The target was a PilZ domain-containing protein from Massilia.

Target sequence: MTVEQRNSLRRVIKTKALLALDGRGTDSGRTTDVGMDGLGINFPDPVDAGRPGYVRFTVLMEGQPSVVTARVKTQYCIFSQGEFKVGLQFMDLDQSASVVISRYLR

Starting antibody Fv, numbered sequentially along each chain: VH: EVQLQQSGAELVKPGASVKLSCKASGYTFNKGAFHWVKQRPGRGLEWIGRIWPEYDYAKYNEKFKSKATLTVDKPSSTAYMQLSSLTSEDSAVYYCARELNFGSYYLEYWGQGTTLTVSS VL: QAVVTQESALTTSPGETVTLTCRSSTGAVTEDMYANWVQEKPDHLFTGLIGGTSNRLPGVPARFSGSLIGNKAALTITGAQTEDEAIYFCALGTSGRLVFGGGTKLTVL

Structure prediction before any mutation:
């Protein structure tokens, strides 16, 4: 598997996400897309880039919800269409989270 | 030290417009947000809106969307609020408050307030 | 559209612990509502105390702490002092907008 294949494989996912950044409170937003390397989220407020934290979101497959919690680091925050688009890098996916996301991307 | 210096008291006629100012010093103007708050006697505090200077973008309490316009002037480190079509209901003390850095805490530092009187 | 409700008044004594609460009409207060606590002293002197539910702002005495208790946001003053007599407002956020509570008048006797 190549870095290019992992970085390019993303699927639209639209669900509520909670982002708990170190040294800051919890933010609520809506996901845009997910891949094995990260997650995109729209927030109503801006978020600092380069900050570690945790994200929690739900993946719905075949009518069954799976909650994913993952350690992340914010990569960017861009204002677009009245919202702030935040890119998150997954830092350390556990096996259950990795399986859920991998199945969703199939 | 972060300081927010607001413009002086205003006495205006109904139907007019007024532009209130809030000058920031002692901190990086472009980061975080400015909030505007209305206080009338016995009515507590009402949040009017917030503006992010870095993005030149504001969000408003729906009640104030047609009343207030928030702007910033980055060279002078000043936030503004224009209030239009003034009525006696607009007579109040108006505060600016500073939210430092993205994702820091809301309403960290407050200006001294500007008293607006709309005469009958 | 949400209504934020606080106790209208509370009385405490120097050295006592007092807790002020902040309730939302829409349900439980959650971390993503960014509960803020602000102190108003005489002559319209406003000072931020707590933001993001529990984060004490710079220069705020350690006796002030913020938390979620049950379905409410809470401001706890551990070892109240006479200078803590003031009006305390909470503000809760949703979708980048804030709503203030009615304020709690704290008397320290």
């Amino acid at each position: 598997m190549t870095v290019e294949q992992r970085n390019s494989l993303r699927r639209v996912i639209k669900t509520k996400a909670l982002l708990a950044l170190d040294g800051r409170g919890t933010d609520s937003g809506r996901t845009t897309d997910v891949g094995m390397d990260g997650l995109g989220i729209n927030f109503p407020d801006p978020v600092d880039a380069g900050r570690p934290g945790y994200v929690r979101f739900t993946v719905l497959m075949e009518g069954q919800p799976s909650v994913v919690t993952a350690r992340v680091k914010t990569q960017y925050c861009i204002f677009s269409q009245g919202e702030f688009k935040v890119g998150l890098q997954f830092m350390d996916l556990d096996q259950s989270a990795s399986v859920v996301i991998s199945r969703y991307l199939r | 030290e972060v300081q927010l210096q607001q413009s002086g008291a205003e006495l205006v006629k109904p139907g007019a417009s007024v532009k209130l100012s809030c000058k920031a010093s002692g901190y990086t103007f472009n980061k975080g947000a400015f909030h505007w708050v209305k206080q009338r006697p016995g009515r507590g505090l009402e949040w009017i809106g917030r503006i992010w200077p870095e993005y030149d973008y504001a969000k408003y309490n729906e009640k104030f969307k047609s009343k207030a316009t928030l702007t910033v002037d980055k060279p002078s480190s000043t936030a503004y609020m224009q209030l239009s079509s003034l009525t006696s209901e607009d007579s109040a003390v108006y505060y600016c408050a500073r939210e430092l850095n993205f994702g820091s805490y809301y309403l960290e530092y407050w200006g001294q307030g500007t008293t607006l009187t709309v005469s009958s | 559209q949400a209504v934020v409700t606080q106790e209208s008044a509370l009385t405490t004594s120097p050295g006592e612990t007092v807790t002020l609460t902040c309730r939302s009409s829409t349900g439980a207060v959650t971390e993503d509502m960014y509960a803020n606590w602000v102190q108003e002293k005489p002559d319209h002197l406003f000072t931020g105390l707590i933001g993001g539910t529990s984060n004490r702002l710079p220069g705020v005495p350690a006796r002030f702490s913020g938390s979620l208790i049950g379905n409410k946001a809470a401001l706890t003053i551990t070892g109240a002092q006479t200078e803590d007599e003031a009006i305390y407002f909470c503000a809760l956020g949703t979708s980048g907008r804030l709503v203030f509570g009615g304020g709690t008048k704290l008397t320290v006797l």

All structures and effects here came from comparing computer predictions, not from measurement.

The first variant combined VH Y55V with VL Y34W and S95G, and was predicted to bind far more weakly than the starting design, which remained the reference. Originally, VH Tyr55 lay against target Pro46, Phe79 and Phe84, VL Tyr34 touched target Thr26 and hydrogen-bonded to Asp27, and VL Ser95 grazed target Pro44. The variant could not be placed reliably on the target, and no single substitution could be blamed.

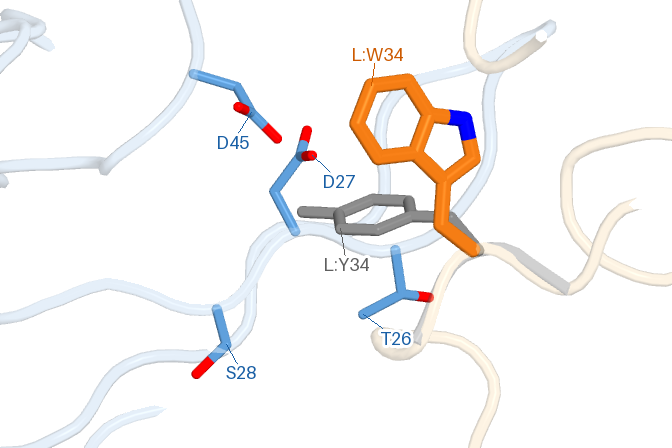
VL Y34W laid onto the earlier pose near target Thr26, Asp27, Ser28 and Asp45, with the old side chain gray, the new one orange and target residues blue. Dashes in these pictures mark polar contacts in a single prediction; the discussion ignores those that don't recur across predictions.

VH Y105H was expected to raise affinity. The tyrosine in this CDR-H3 position had made no consistent contact, whereas histidine nestled against target Asp27 and Asp45 and hydrogen-bonded to both. A compact ring with two nitrogens plausibly suited this acidic pair. VL Asp32 also gained a salt bridge to target Lys16, although VH Tyr106 and VL Tyr34 gave up their hydrogen bonds. This variant became the reference.

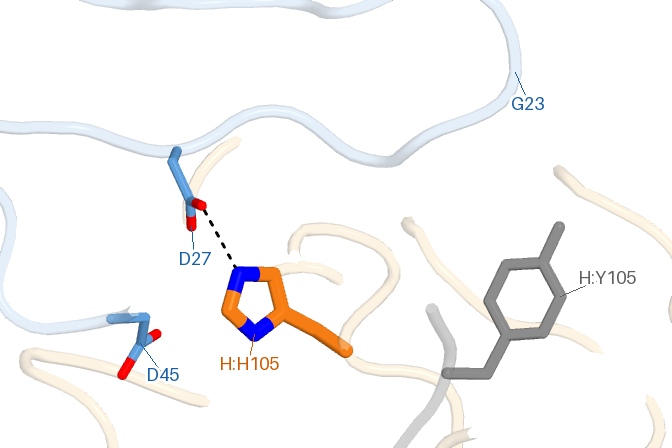
VH Y105H with target Gly23, Asp27 and Asp45.

Against that reference, VL E31T was predicted to be the weaker binder. The glutamate in CDR-L1 had rested on target Thr26, which the shorter threonine hardly reached. VL Tyr34 picked up hydrogen bonds, but the recently gained links from VH His105 to target Asp27 and from VL Asp32 to target Lys16 were lost.

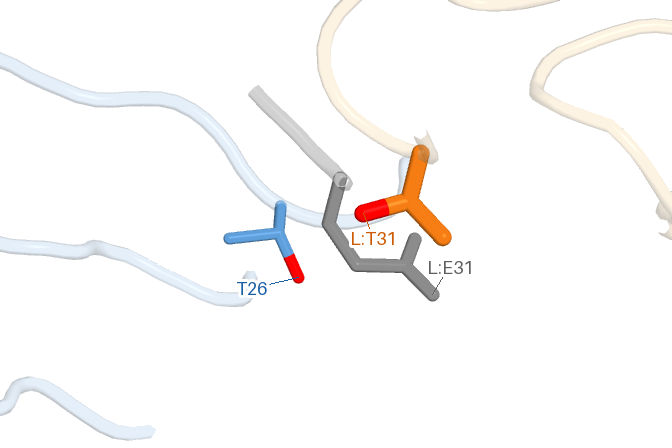
VL E31T beside target Thr26.

With VL D32L, predicted binding suffered. Aspartate had paired with target Lys16, hydrogen-bonded to Ser28 and touched Leu18, Thr26 and Asp27. Leucine, which has no polar group, kept only contact with Thr26 and Ser28. Despite some new bonds elsewhere, VH Arg50 lost its salt bridge to target Asp45 and VH His105 its hydrogen bond to target Asp27.

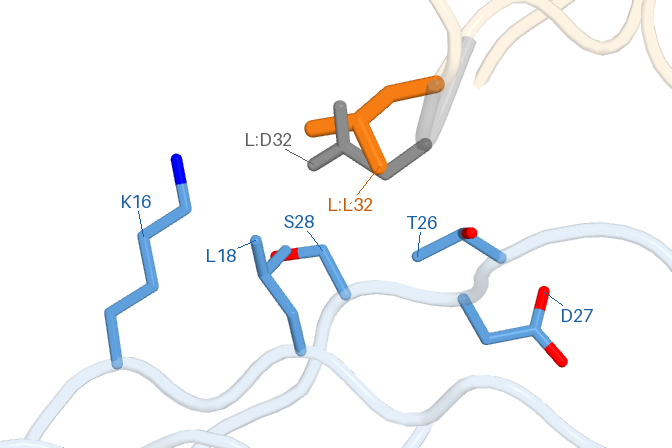
VL D32L with target Lys16, Leu18, Thr26, Asp27 and Ser28.

A variant carrying VH S104P with VL G52S and S95T behaved as a compromised binder in the model. The proline met target Asp27, where serine had only brushed Arg24 and Gly25, and both VL positions stayed peripheral. VH Trp52 lost contact with target Asp45, while VH Glu99 came near that same acid. Repulsion may have contributed, but the substitutions were not tested apart.

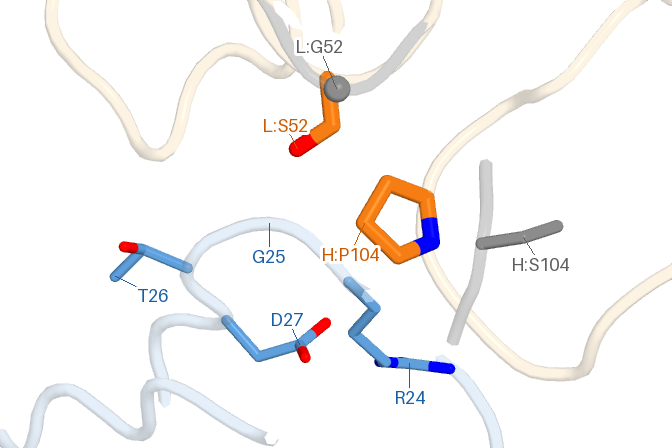
VH S104P and VL G52S, with the old binder laid onto the new pose, near target Arg24, Gly25, Thr26 and Asp27.

VH Y106H was expected to leave affinity intact. Either ring merely skimmed target Gly23, Arg24 and Gly25, so little seemed to depend on the choice. A new backbone hydrogen bond between VH Gly103 and target Pro46 brought no evident benefit, and the reference kept its tyrosine.

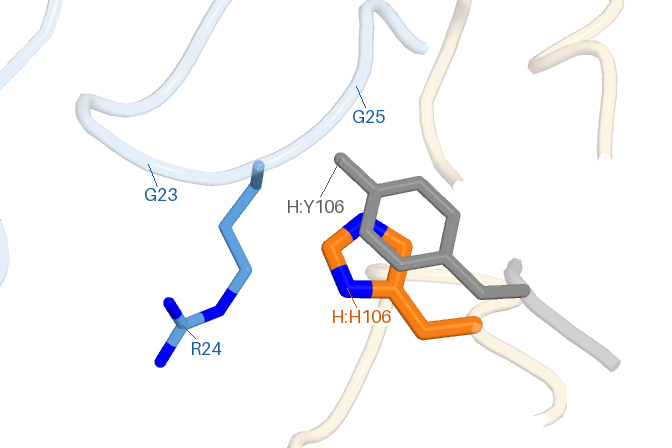
VH Y106H beside target Gly23, Arg24 and Gly25.

Compared with the reference, VH R50Y was computed to be a much weaker binder. The arginine in CDR-H2 had formed a salt bridge with target Asp45, and with tyrosine no dependable pose emerged. A rigid, neutral ring was presumably a poor replacement for a flexible, positive side chain facing an acid.

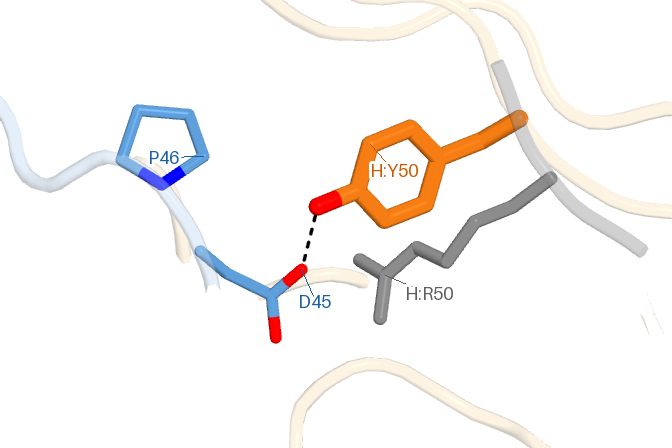
VH R50Y with target Asp45 and Pro46.

Under VL D32G, modelled binding declined. Removing the side chain erased the salt bridge to target Lys16 and the hydrogen bond to Ser28, leaving only a faint touch on Thr26. As with leucine here, VH His105 also lost its hydrogen bond to target Asp27.

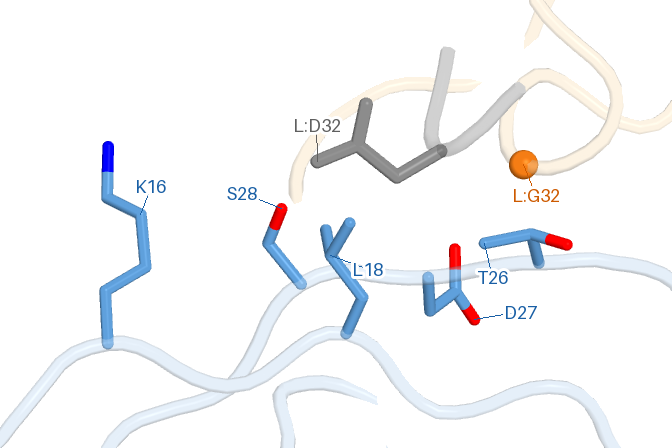
VL D32G with target Lys16, Leu18, Thr26, Asp27 and Ser28.

Variant VL D32H was modelled as a poorer binder. Histidine covered target Thr26, Asp27 and Ser28 and hydrogen-bonded to the backbone there, but did not replace the salt bridge to Lys16. Every single substitution at this position had removed both that bridge and the bond from VH His105 to target Asp27, which suggested that aspartate supported a wider arrangement in this reference.

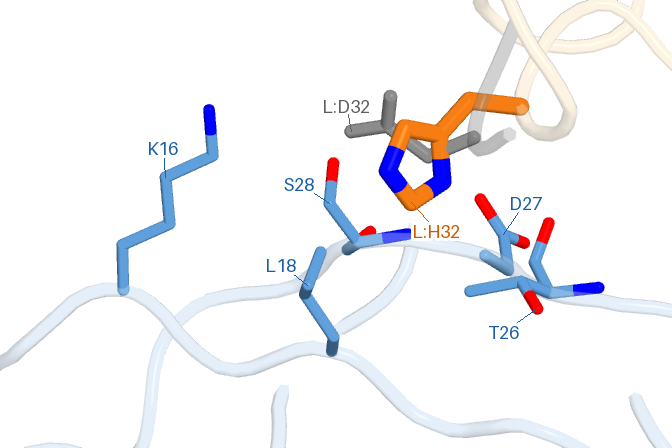
VL D32H with target Lys16, Leu18, Thr26, Asp27 and Ser28.

Together, VH N101D, VL D32V and VL Y34H were expected to increase affinity. VH Asp101 turned simple contact with target Arg24 into a salt bridge, though it also lay near the like-charged Asp48. VL His34 settled against target Gly25 and Thr26 and hydrogen-bonded to the Thr26 backbone and to Asp27, where tyrosine had been making only glancing contact. VL Val32 gave up the aspartate's polar bonds but still covered target Thr26 through Ser28, and this time VH His105 kept its bond to target Asp27. The gains may have outweighed the lost bridge to target Lys16, though no substitution could be credited alone. All three entered the reference.

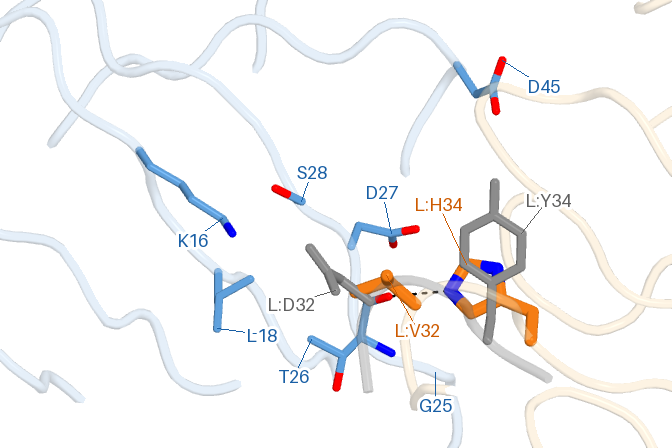
VL D32V and Y34H with target Lys16, Leu18, Gly25, Thr26, Asp27, Ser28 and Asp45.

Versus this reference, the combination of VH K31S, Y57K and S104P was predicted to be the weaker binder. Serine abandoned the salt bridge from VH Lys31 to target Asp48. Lysine at VH 57 touched only target Phe79, whereas tyrosine had also reached Phe84, and the proline stayed at the margin near target Arg24. Losing either the charge pair or the aromatic contact could have mattered.

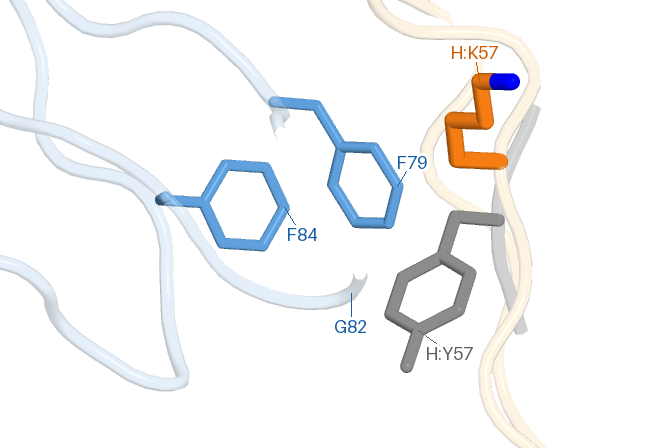
VH Y57K with target Phe79, Gly82 and Phe84.

With VH S104R, predicted binding was essentially unaffected. Unlike the peripheral serine, arginine formed a salt bridge with target Asp27, touched Asp45 and hydrogen-bonded to the Pro46 backbone. However, the pose shifted, drawing VH Tyr55 off target Pro46 and VH Tyr57 off target Phe84. The gains and losses appeared to cancel, and serine was retained.

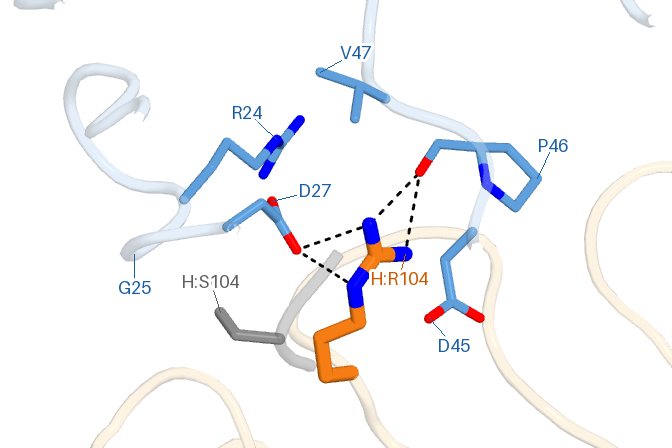
VH S104R with target Arg24, Gly25, Asp27, Asp45, Pro46 and Val47.

Variant VH Y55W behaved in the model much like the reference. Tryptophan covered target Pro46, Phe79 and Phe84 as tyrosine had, suggesting that either broad ring suited this hydrophobic patch. The salt bridge from VH Arg50 to target Asp45 disappeared without a clear penalty, so that bond alone might not explain the R50Y result. Tyrosine stayed.

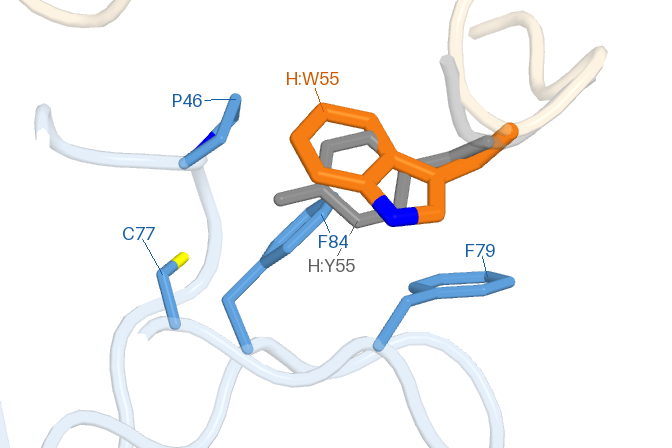
VH Y55W with target Pro46, Cys77, Phe79 and Phe84.

VH R50F, Y57H and F102P were jointly expected to lower affinity. Phenylalanine at VH 50 scarcely touched target Asp45 and could not form the salt bridge, while VH His57 kept target Phe79 but lost Phe84. VH Phe102 had spanned target Pro46, Val47 and Asp48, and proline retained only Asp48, adding a backbone hydrogen bond to Arg24. Each position gave something up, so the cause remained unresolved.

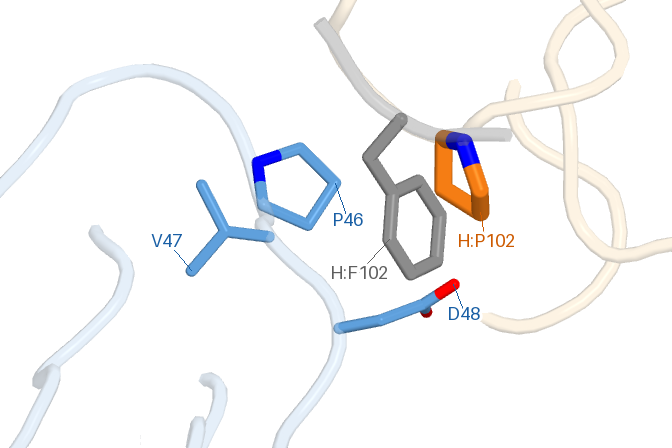
VH F102P with target Pro46, Val47 and Asp48.

Relative to the reference, VH Y55L was predicted to bind less well. Leucine reached target Phe84 but not Pro46 or Phe79, and the neighboring VH Tyr57 slipped off Phe84. Hydrophobicity alone seemed insufficient here without the breadth of an aromatic ring.

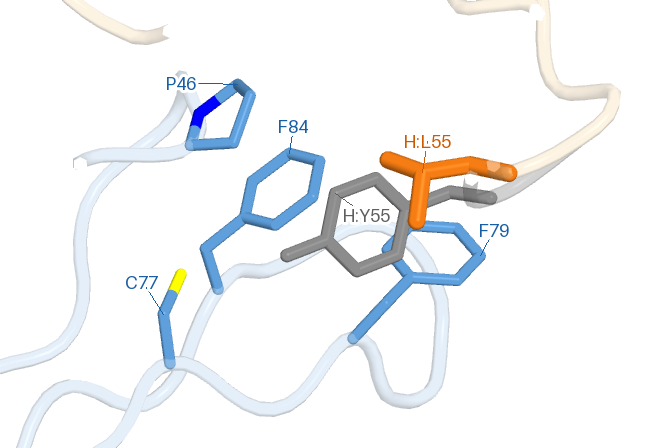
VH Y55L with target Pro46, Cys77, Phe79 and Phe84.

For VH K59L, computed binding weakened. The lysine had hydrogen-bonded to the backbone of target Pro44 and formed a salt bridge with Asp45. Leucine made no lasting contact and nothing else changed, which pointed fairly directly to the value of the lysine's charged tip.

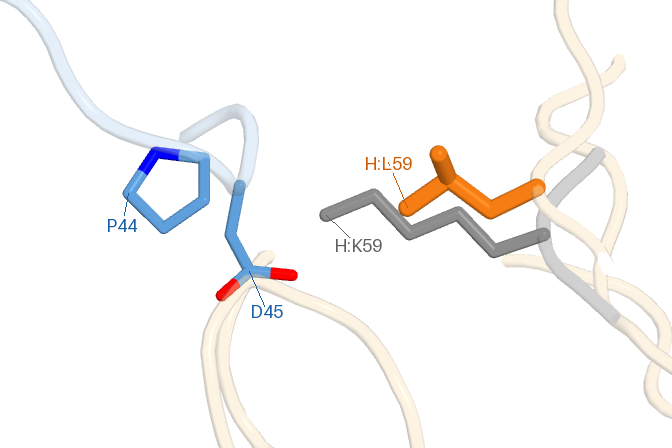
VH K59L with target Pro44 and Asp45.

Variant VH F102N was modelled as an improved binder. Asparagine preserved the phenylalanine's contacts with target Pro46, Val47 and Asp48, and added hydrogen bonds to Asp48 through both its side chain and its backbone. A small amide probably matched this partly polar loop better than a nonpolar ring. VH Asp101 also gained a salt bridge to target Arg51, although VH Glu54 moved near the like-charged target Asp48. This variant became the reference.

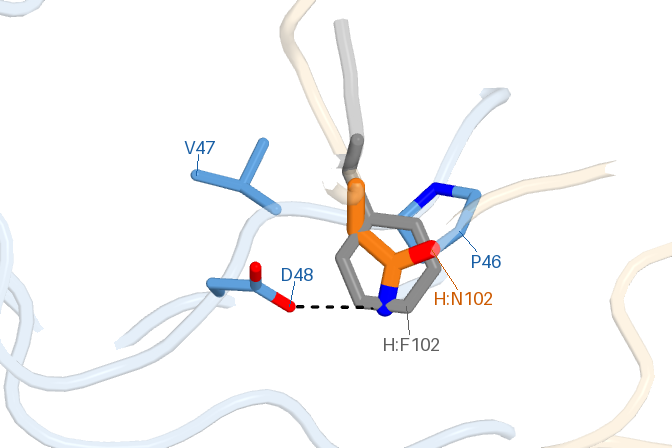
VH F102N with target Pro46, Val47 and Asp48.

VH Y55R was expected to lower affinity sharply. Arginine still touched target Pro46 and Phe84, but lost Phe79 and brought a charge into a hydrophobic patch. The disturbance seemed to spread, as VH Lys31 lost its salt bridge and VH Asn102 its backbone hydrogen bond, both to target Asp48.

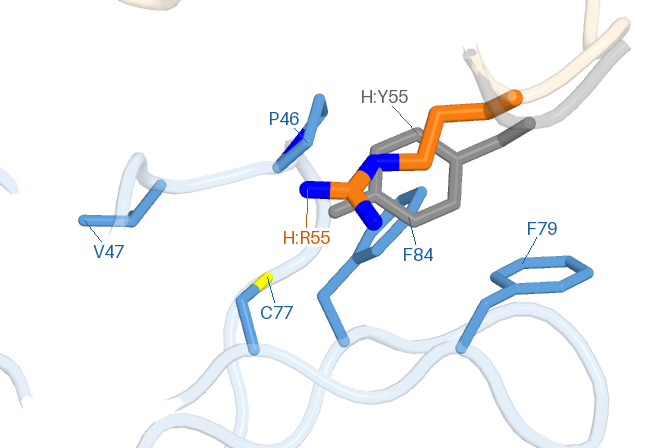
VH Y55R with target Pro46, Val47, Cys77, Phe79 and Phe84.

The best design overall carried VH N101D, F102N and Y105H with VL D32V and Y34H. It was predicted to bind far better than the starting antibody, with moderate confidence in the modelled interface.

Final sequence: VH: EVQLQQSGAELVKPGASVKLSCKASGYTFNKGAFHWVKQRPGRGLEWIGRIWPEYDYAKYNEKFKSKATLTVDKPSSTAYMQLSSLTSEDSAVYYCARELDNGSHYLEYWGQGTTLTVSS VL: QAVVTQESALTTSPGETVTLTCRSSTGAVTEVMHANWVQEKPDHLFTGLIGGTSNRLPGVPARFSGSLIGNKAALTITGAQTEDEAIYFCALGTSGRLVFGGGTKLTVL

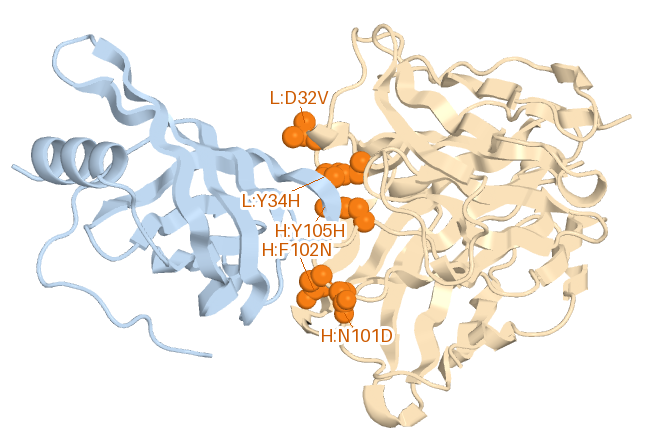
The final complex, with the target pale blue, the binder pale orange and side chains that differ from the start shown as orange spheres.

Taken together, the predictions favored aromatic cover for the target's hydrophobic patch and polar partners for the charges around it. Target Pro46, Phe79 and Phe84 were best served by tyrosine or tryptophan at VH 55, flanked by VH Trp52 and Tyr57. Target Asp45 favored the positive VH Arg50 and Lys59, while target Asp48 paired with VH Lys31 and accepted hydrogen bonds from VH Asn102. Histidine at VH 105 suited target Asp27. VH Asp101 facing target Arg24 and Arg51, and VL His34 and Val32 along the target strand from Gly25 to Ser28, were supported only as a set.

The predictions argued against leucine or arginine at VH 55, against the neutral replacements tried at VH 50 and 59, and against changing VL Glu31 to threonine or replacing VL Asp32 on its own. Extra bonds, as with VH Arg104, offered no predicted advantage when they came at the expense of the aromatic contacts.